The starting design is a 94-residue minibinder against an archaeal nucleotidyltransferase domain-containing protein. The structures and binding effects described here may be plausible, but all are computed and none is measured.

Target: MSFRLEAESFLRALLDVIIETYSGKVTVILFGGRARGTSSDSGDFDVMVILKSVVDPIEEAVKIRRKLHGKRFPLDIVVVERKDLESLLIRKMLEHHKILYDGLKLEEVLKRQVF

Starting design: MSRPRPRTKEELLRAVDEALRENAGRSREALEEAVAEVFLGLFRVVKERLRELGERAPANRALAYVRLKEIGDAELRRLIEERLGPDGWERFFR

Predicted complex (target, then binder):
Amino acid sequence: MSFRLEAESFLRALLDVIIETYSGKVTVILFGGRARGTSSDSGDFDVMVILKSVVDPIEEAVKIRRKLHGKRFPLDIVVVERKDLESLLIRKMLEHHKILYDGLKLEEVLKRQVF
Amino acid sequence: MSRPRPRTKEELLRAVDEALRENAGRSREALEEAVAEVFLGLFRVVKERLRELGERAPANRALAYVRLKEIGDAELRRLIEERLGPDGWERFFR
Repeated sequence: MSFRLEAESFLRALLDVIIETYSGKVTVILFGGRARGTSSDSGDFDVMVILKSVVDPIEEAVKIRRKLHGKRFPLDIVVVERKDLESLLIRKMLEHHKILYDGLKLEEVLKRQVF
Repeated sequence: MSRPRPRTKEELLRAVDEALRENAGRSREALEEAVAEVFLGLFRVVKERLRELGERAPANRALAYVRLKEIGDAELRRLIEERLGPDGWERFFR
């Protein structure tokens, strides 16, 4: 199987896990090199998981990884809450992004906060 | 001129101070952009270090972001707020 097909399959599995974990109350965004088109097919997936509120973003990222059951693909998960989209660091990370799933209805917010 | 990525607290403080001084007299947005680039450099160092140590990636960039947001070194916060105003720190993490 080509590395591109493996990457696409991994991303779909990741997205299914995230949507199930949060019962669709989540927005999932691809950012970084793959969203910019500058990364190789073997480069990391940079994925942002946006929730209405977050108690422990590290534990949420761990929960998602555990549900992948050891599927191995380079992955960087950043879990944030909706109000973090106002932060300069998050806006800088999202300069180039692709919305993979928009359960929180954030598409218009994301357009206004990214050049 | 590219700036070395900070690997220690002292290097981070110096990099932020240099970014603010190099952009003195420019807009608030230019200062914020320069400091944001320093923080993003730190996040890349954390990610690379975890990979070198063979640790699983769940503690990579999310960990660095949370630590900066929640802990915020008092010296670093004062440095930023002195140049960017009392909301200067908060705007990076709000």

The binder docks through helices 2, 3 and 5. Its F39, L40, F43, F92 and F93 cover a largely hydrophobic patch formed by target L88, L89, K92 and M93, while its K47, R51 and R61 form salt bridges with an acidic cluster, target D44, D46 and D76. Each variant is compared with the template, the best design so far.

## Variant 1

With A59->D and N60->A in helix 3, predicted binding is unchanged. A59 has no stable contact, whereas D59 forms a salt bridge with target R65 and a backbone hydrogen bond to target I77. Its closeness to the like-charged target D76 may cancel these gains. Position 60 only grazes the target either way.

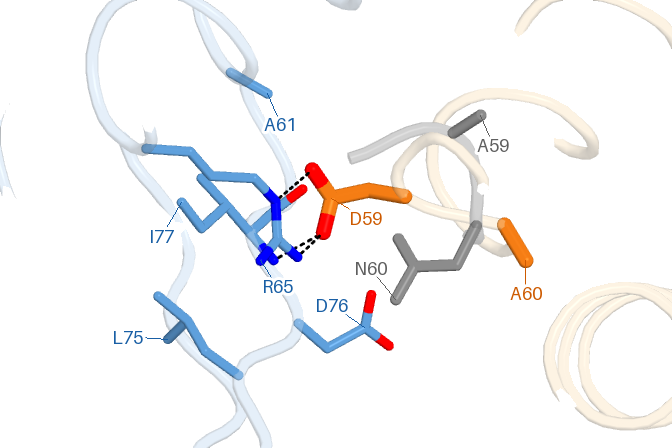
A59->D and N60->A near target R65, D76 and I77, with old side chains gray, new ones orange and target residues blue. Here and below, any dashes link polar atoms that lie close in one sampled model; the text follows the consensus of the predictions, so the two can differ.

## Variant 2

K47->T in helix 2 and Y65->K in helix 3 give a variant that is inferior by the score. They remove the K47 salt bridges to target D44 and D46 and the ring that rests on target I90. Either loss could matter, but the variant has no reliable pose to inspect.

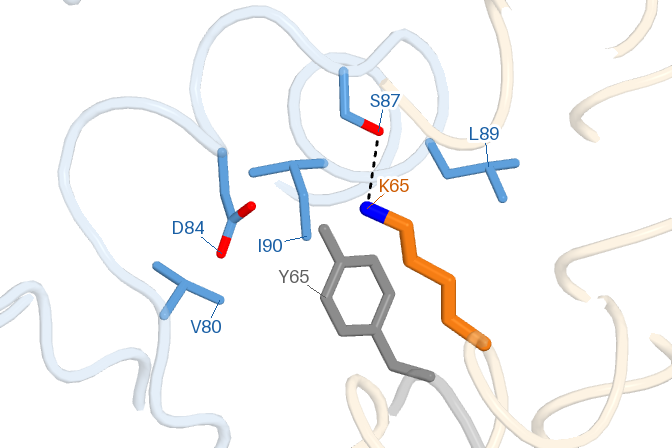
Y65->K beside target V80, L89 and I90.

## Variant 3

Predicted affinity increases greatly with F43->Y in helix 2 and A57->N in the loop after it. Y43 keeps target M93 but leaves L89, and N57 hydrogen-bonds to target R65, previously held by the A57 backbone.

The pose shifts: binder E33 reaches target F115, A36 meets target K92, and R51 pairs with target D76, while two salt bridges to target D44 and D46 disappear. The gain may reflect this reseating, and neither mutation can be credited alone. Both enter the template.

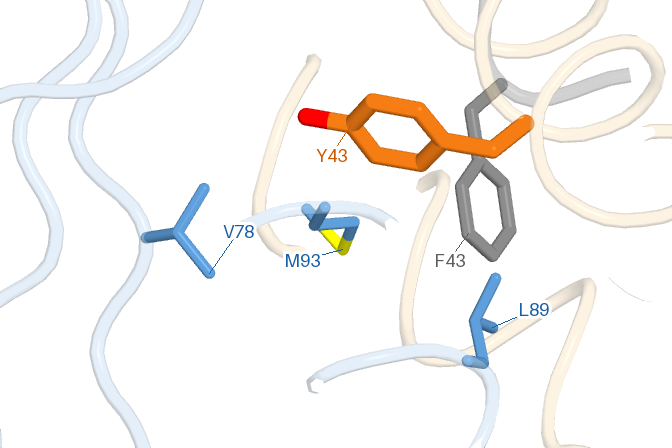
F43->Y beside target V78, L89 and M93.

## Variant 4

The modelled interface deteriorates sharply with E32->L and A36->K, both in helix 2. E32 lies against target L88, which L32 only brushes. K36 trades the alanine's contact with target F115 for L88, and binder R91 loses its hold on L88. A long, positive side chain beside target K92 may crowd this area.

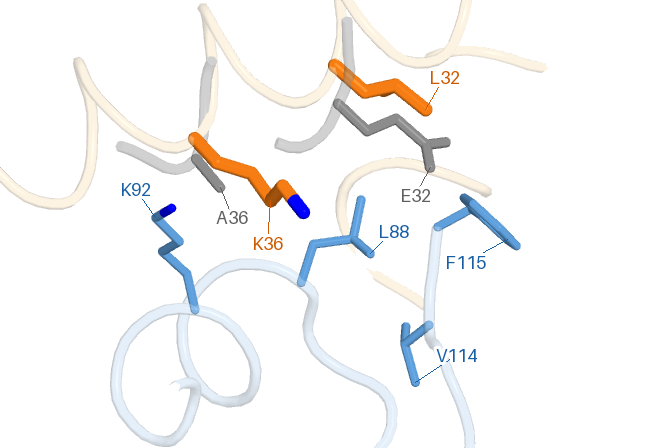
A36->K and E32->L among target L88, K92 and F115.

## Variant 5

R61->Y and R67->Q, in helix 3, reduce predicted binding. Position 61 moves from target I58 to R65, L75 and D76, and the neutral Q67 gives up the arginine's salt bridge to target D84. The binder shifts, gaining some packing but losing its R51 salt bridge and N57 hydrogen bond, which may outweigh the gains.

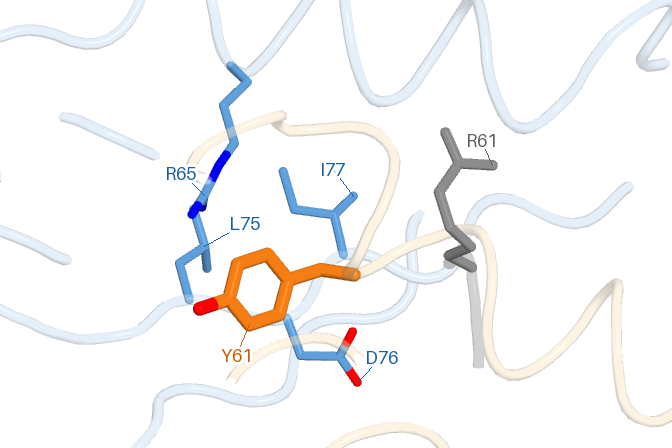
R61->Y near target R65, L75 and D76, with the old binder laid onto the new pose.

## Variant 6

The helix 3 pair A59->R and N60->I is far inferior by the score. In the template, A59 sits against target D76, and N60 touches target P57, V78 and V79, hydrogen-bonding to the V79 backbone. In a shifted pose, R59 pairs with target E59 and I60 has no lasting contact. Arginine may be too large for the alanine's place.

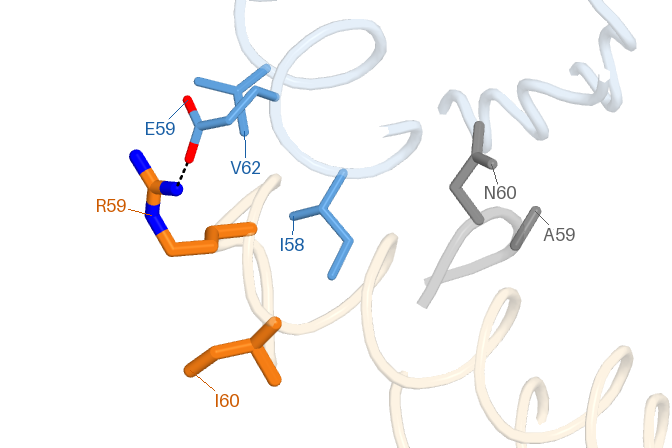
N60->I and A59->R near target I58, E59 and V62, with the old binder laid onto the new pose.

## Variant 7

When A59->D and N60->A are made on the current template, predicted affinity decreases steeply. D59 now lies near target D46 and D76, without the R65 salt bridge seen in variant 1, so repulsion is a likely cost. A60 touches only target I58 and loses the backbone hydrogen bond. The same mutations can fare differently once the pose changes.

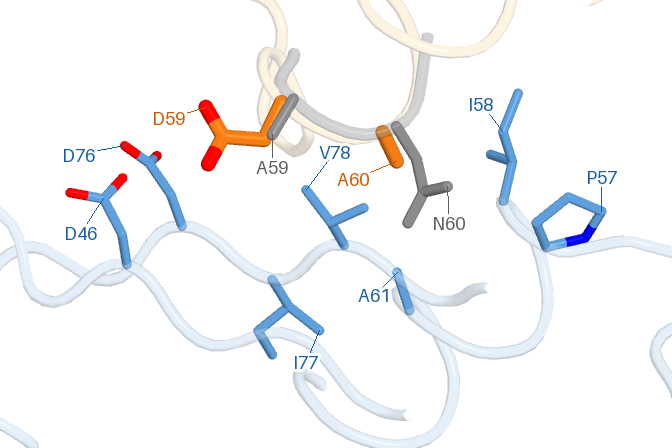
N60->A and A59->D near target D46, I58, D76 and V78.

## Variant 8

Predicted binding is greatly reduced by R51->E in helix 2 with R67->A in helix 3. Their salt bridges to target D76 and D84, respectively, both vanish. E51 also places a negative charge near D76, probably turning attraction into repulsion.

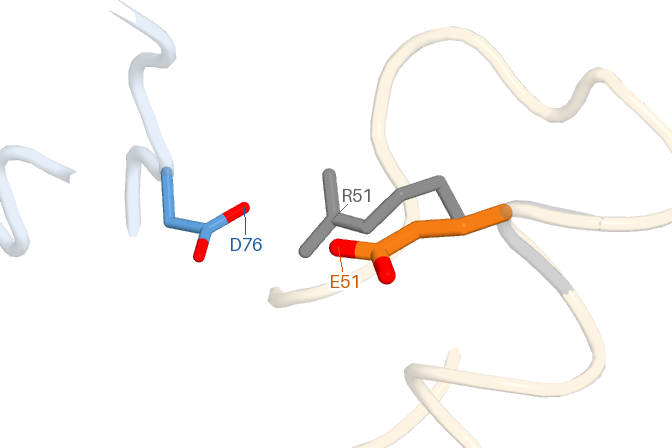
R51->E facing target D76.

## Variant 9

N57->F in the loop and R61->K in helix 3 leave predicted affinity about the same. F57 exchanges the hydrogen bond to target R65 for packing against target I58, A61, V62 and R65, apparently an even trade. K61 touches target I58 just as the arginine does.

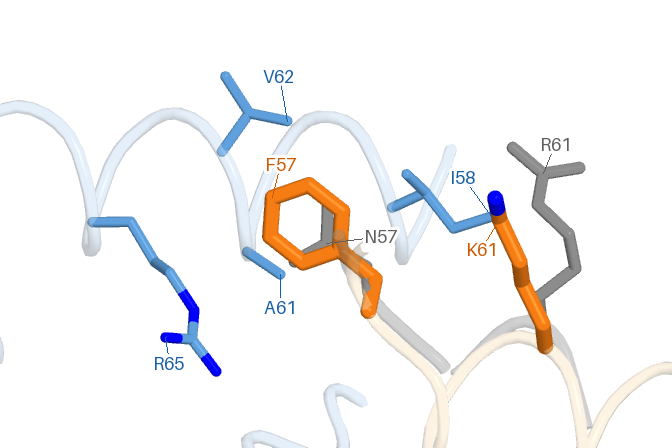
N57->F and R61->K against target I58, A61, V62 and R65.

## Variant 10

With E32->M in helix 2 and N57->I in the loop, the variant is much inferior by the score. The template residues contact target L88 and R65, respectively, but no dependable pose shows what their replacements do. Since F57 is tolerated, losing the N57 hydrogen bond seems an insufficient explanation.

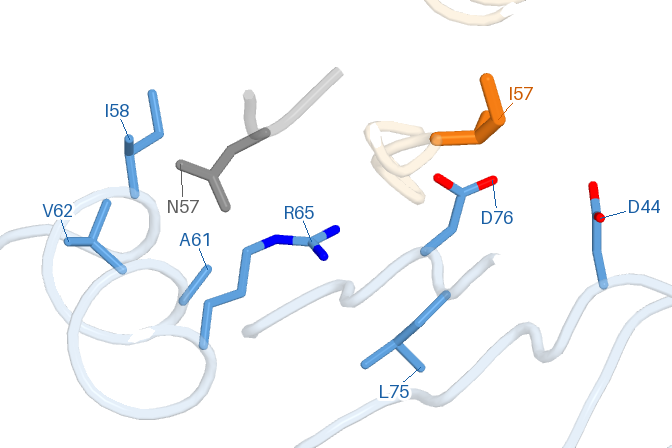
N57->I near target I58, V62 and R65, with the variant laid onto the template's pose.

## Variant 11

E33->M in helix 2 and F93->S in helix 5 bring a large decrease in predicted affinity. M33 touches target R91 and K92 but lacks the glutamate's K92 salt bridge and F115 contact. The small, polar S93 no longer reaches target L89. The binder adopts a different pose, perhaps because two anchors go at once.

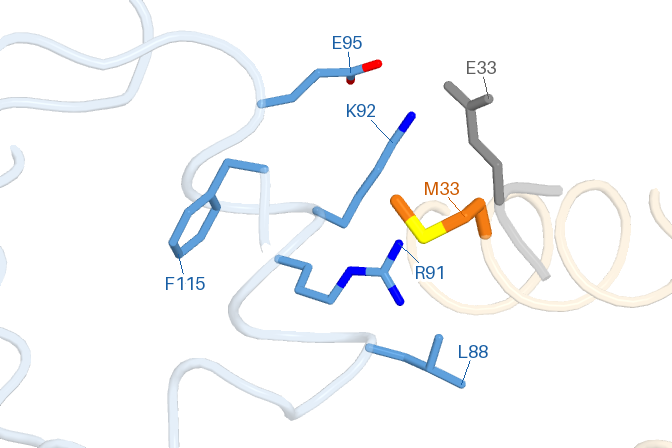
E33->M near target R91, K92 and F115.

## Variant 12

Predicted binding is essentially unchanged by R51->S in helix 2 and N60->G in helix 3. The salt bridge to target D76 goes, as do the hydrogen bonds from N60 to target V79 and from N57 to target R65. The contacts do not explain this tolerance. It suggests that variant 8 suffers more from the added negative charge or from losing R67.

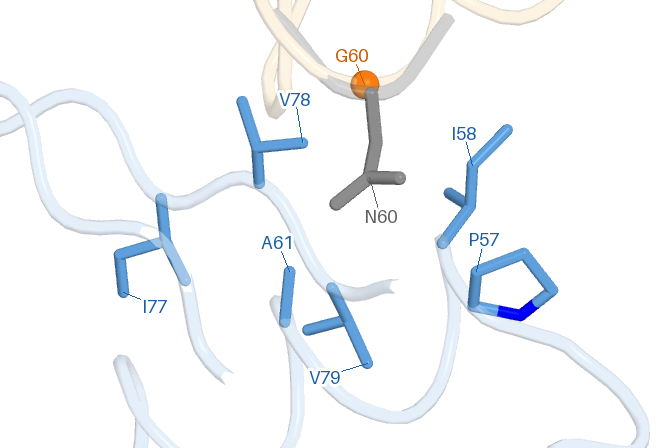
N60->G near target I58, I77 and V79.

## Variant 13

The modelled interface holds steady with F39->L in helix 2 and N60->S in helix 3. Both versions of position 39 only skim target L89. S60 contacts target I58 and hydrogen-bonds to the backbone of target I77 instead of V79, possibly an equivalent arrangement.

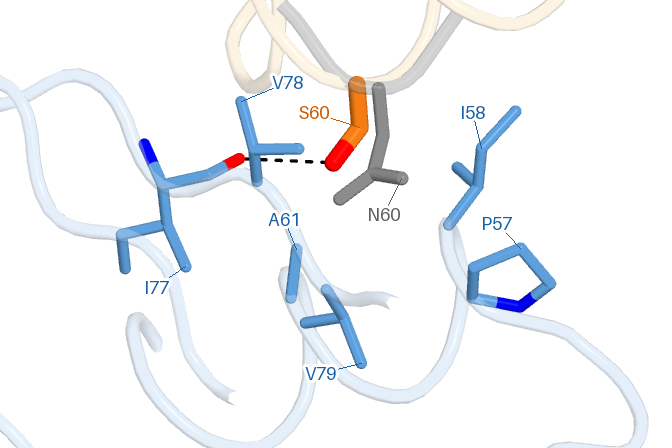
N60->S near target I58, I77 and V79.

## Variant 14

R44->P in helix 2 with R91->A in helix 5 greatly reduces predicted binding. P44 removes a positive charge near target R36, but proline is liable to distort a helix. Binder A91 still touches target L88, yet the backbone hydrogen bonds from binder positions 91 and 92 to target L88 and L89 are lost.

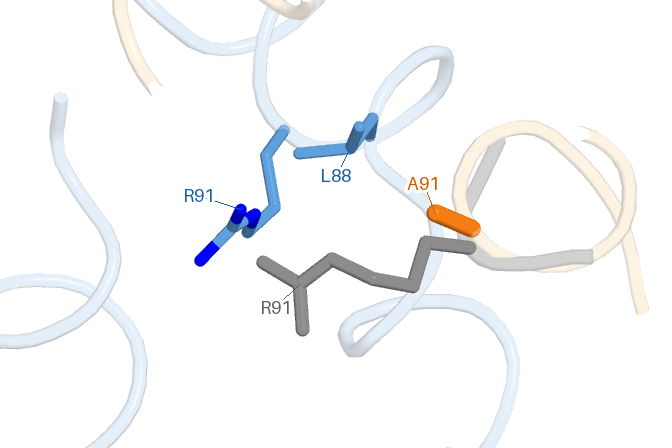
Binder R91->A beside target L88 and R91.

## Variant 15

With L40->V in helix 2 and N60->Q in helix 3, predicted binding is improved. V40 keeps the leucine's contact with target K92. The longer Q60 retains the asparagine's packing and V79 backbone hydrogen bond while also reaching target I58 and A61. That fuller fit is a plausible cause, though it is not tested alone. Both mutations join the template.

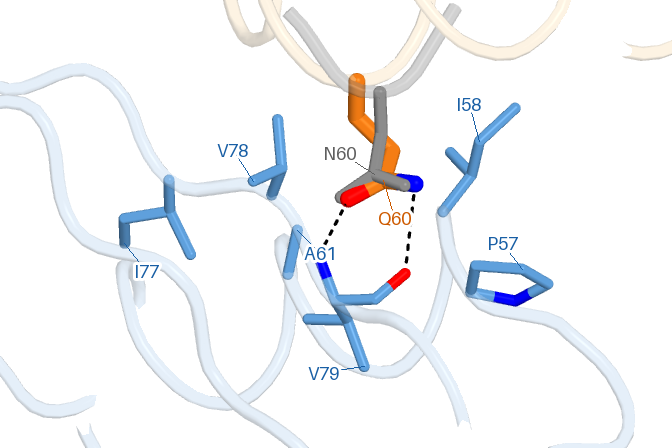
N60->Q among target P57, I58, A61, V78 and V79.

## Variant 16

The modelled interface deteriorates severely with K47->N in helix 2 and A59->W in helix 3. N47 loses the lysine's salt bridges to target D46 and D76. W59 hydrogen-bonds to both and adds packing on target F31, V78 and M93, but binder contacts with target I58, K92 and F115 are lost elsewhere. The bulky ring may disturb the wider fit.

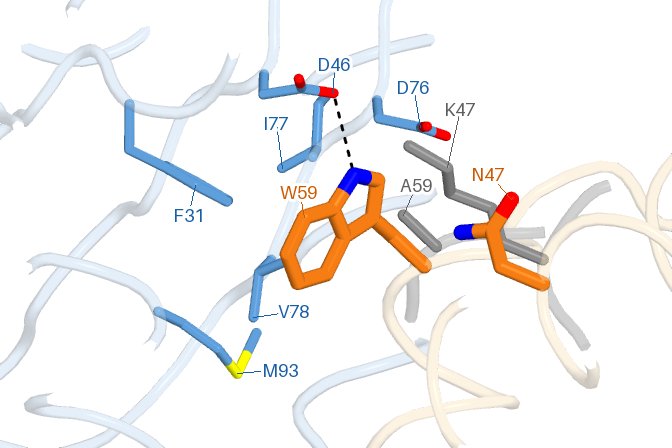
A59->W and K47->N near target F31, D46, D76 and M93.

## The resulting design

The best design is variant 15, carrying L40->V, F43->Y, A57->N and N60->Q. It is far superior to the start by the score, and its interface is predicted with confidence.

Final design: MSRPRPRTKEELLRAVDEALRENAGRSREALEEAVAEVFVGLYRVVKERLRELGERNPAQRALAYVRLKEIGDAELRRLIEERLGPDGWERFFR

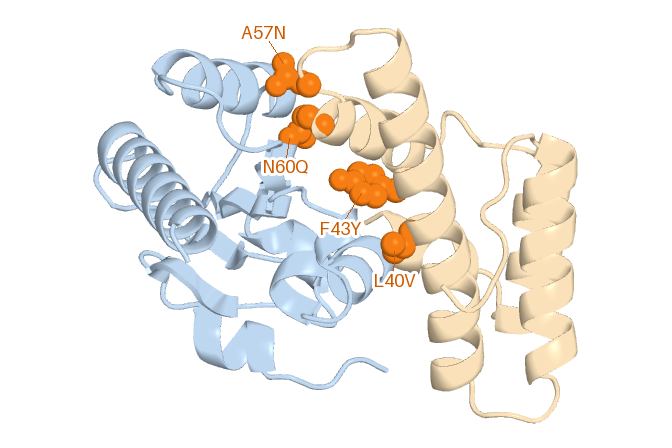
The final complex, with the target pale blue, the binder pale orange and side chains that differ from the start as orange spheres.

## What the target wants

Because the mutations come in pairs, preferences at single positions are inferences. The predictions favor positive side chains facing the target's acids: binder K47 at target D46 and D76, and R67 at target D84. Binder position 51 tolerates serine, but acidic residues at 51 or 59 are best avoided in this pose.

Around target L88, L89, K92, M93 and F115, they favor keeping binder E32, E33, a small A36 and aromatic Y43 and F93, along with the backbone hydrogen bonds of R91 and F92. Proline within helix 2 looks risky.

In the middle of the interface, they favor alanine at binder position 59 over bulky or charged residues, and glutamine at 60, which both packs and hydrogen-bonds to the target's strand. Position 57 accepts asparagine or phenylalanine beside target R65. Extra local contacts appear to offer little when they cost established ones elsewhere.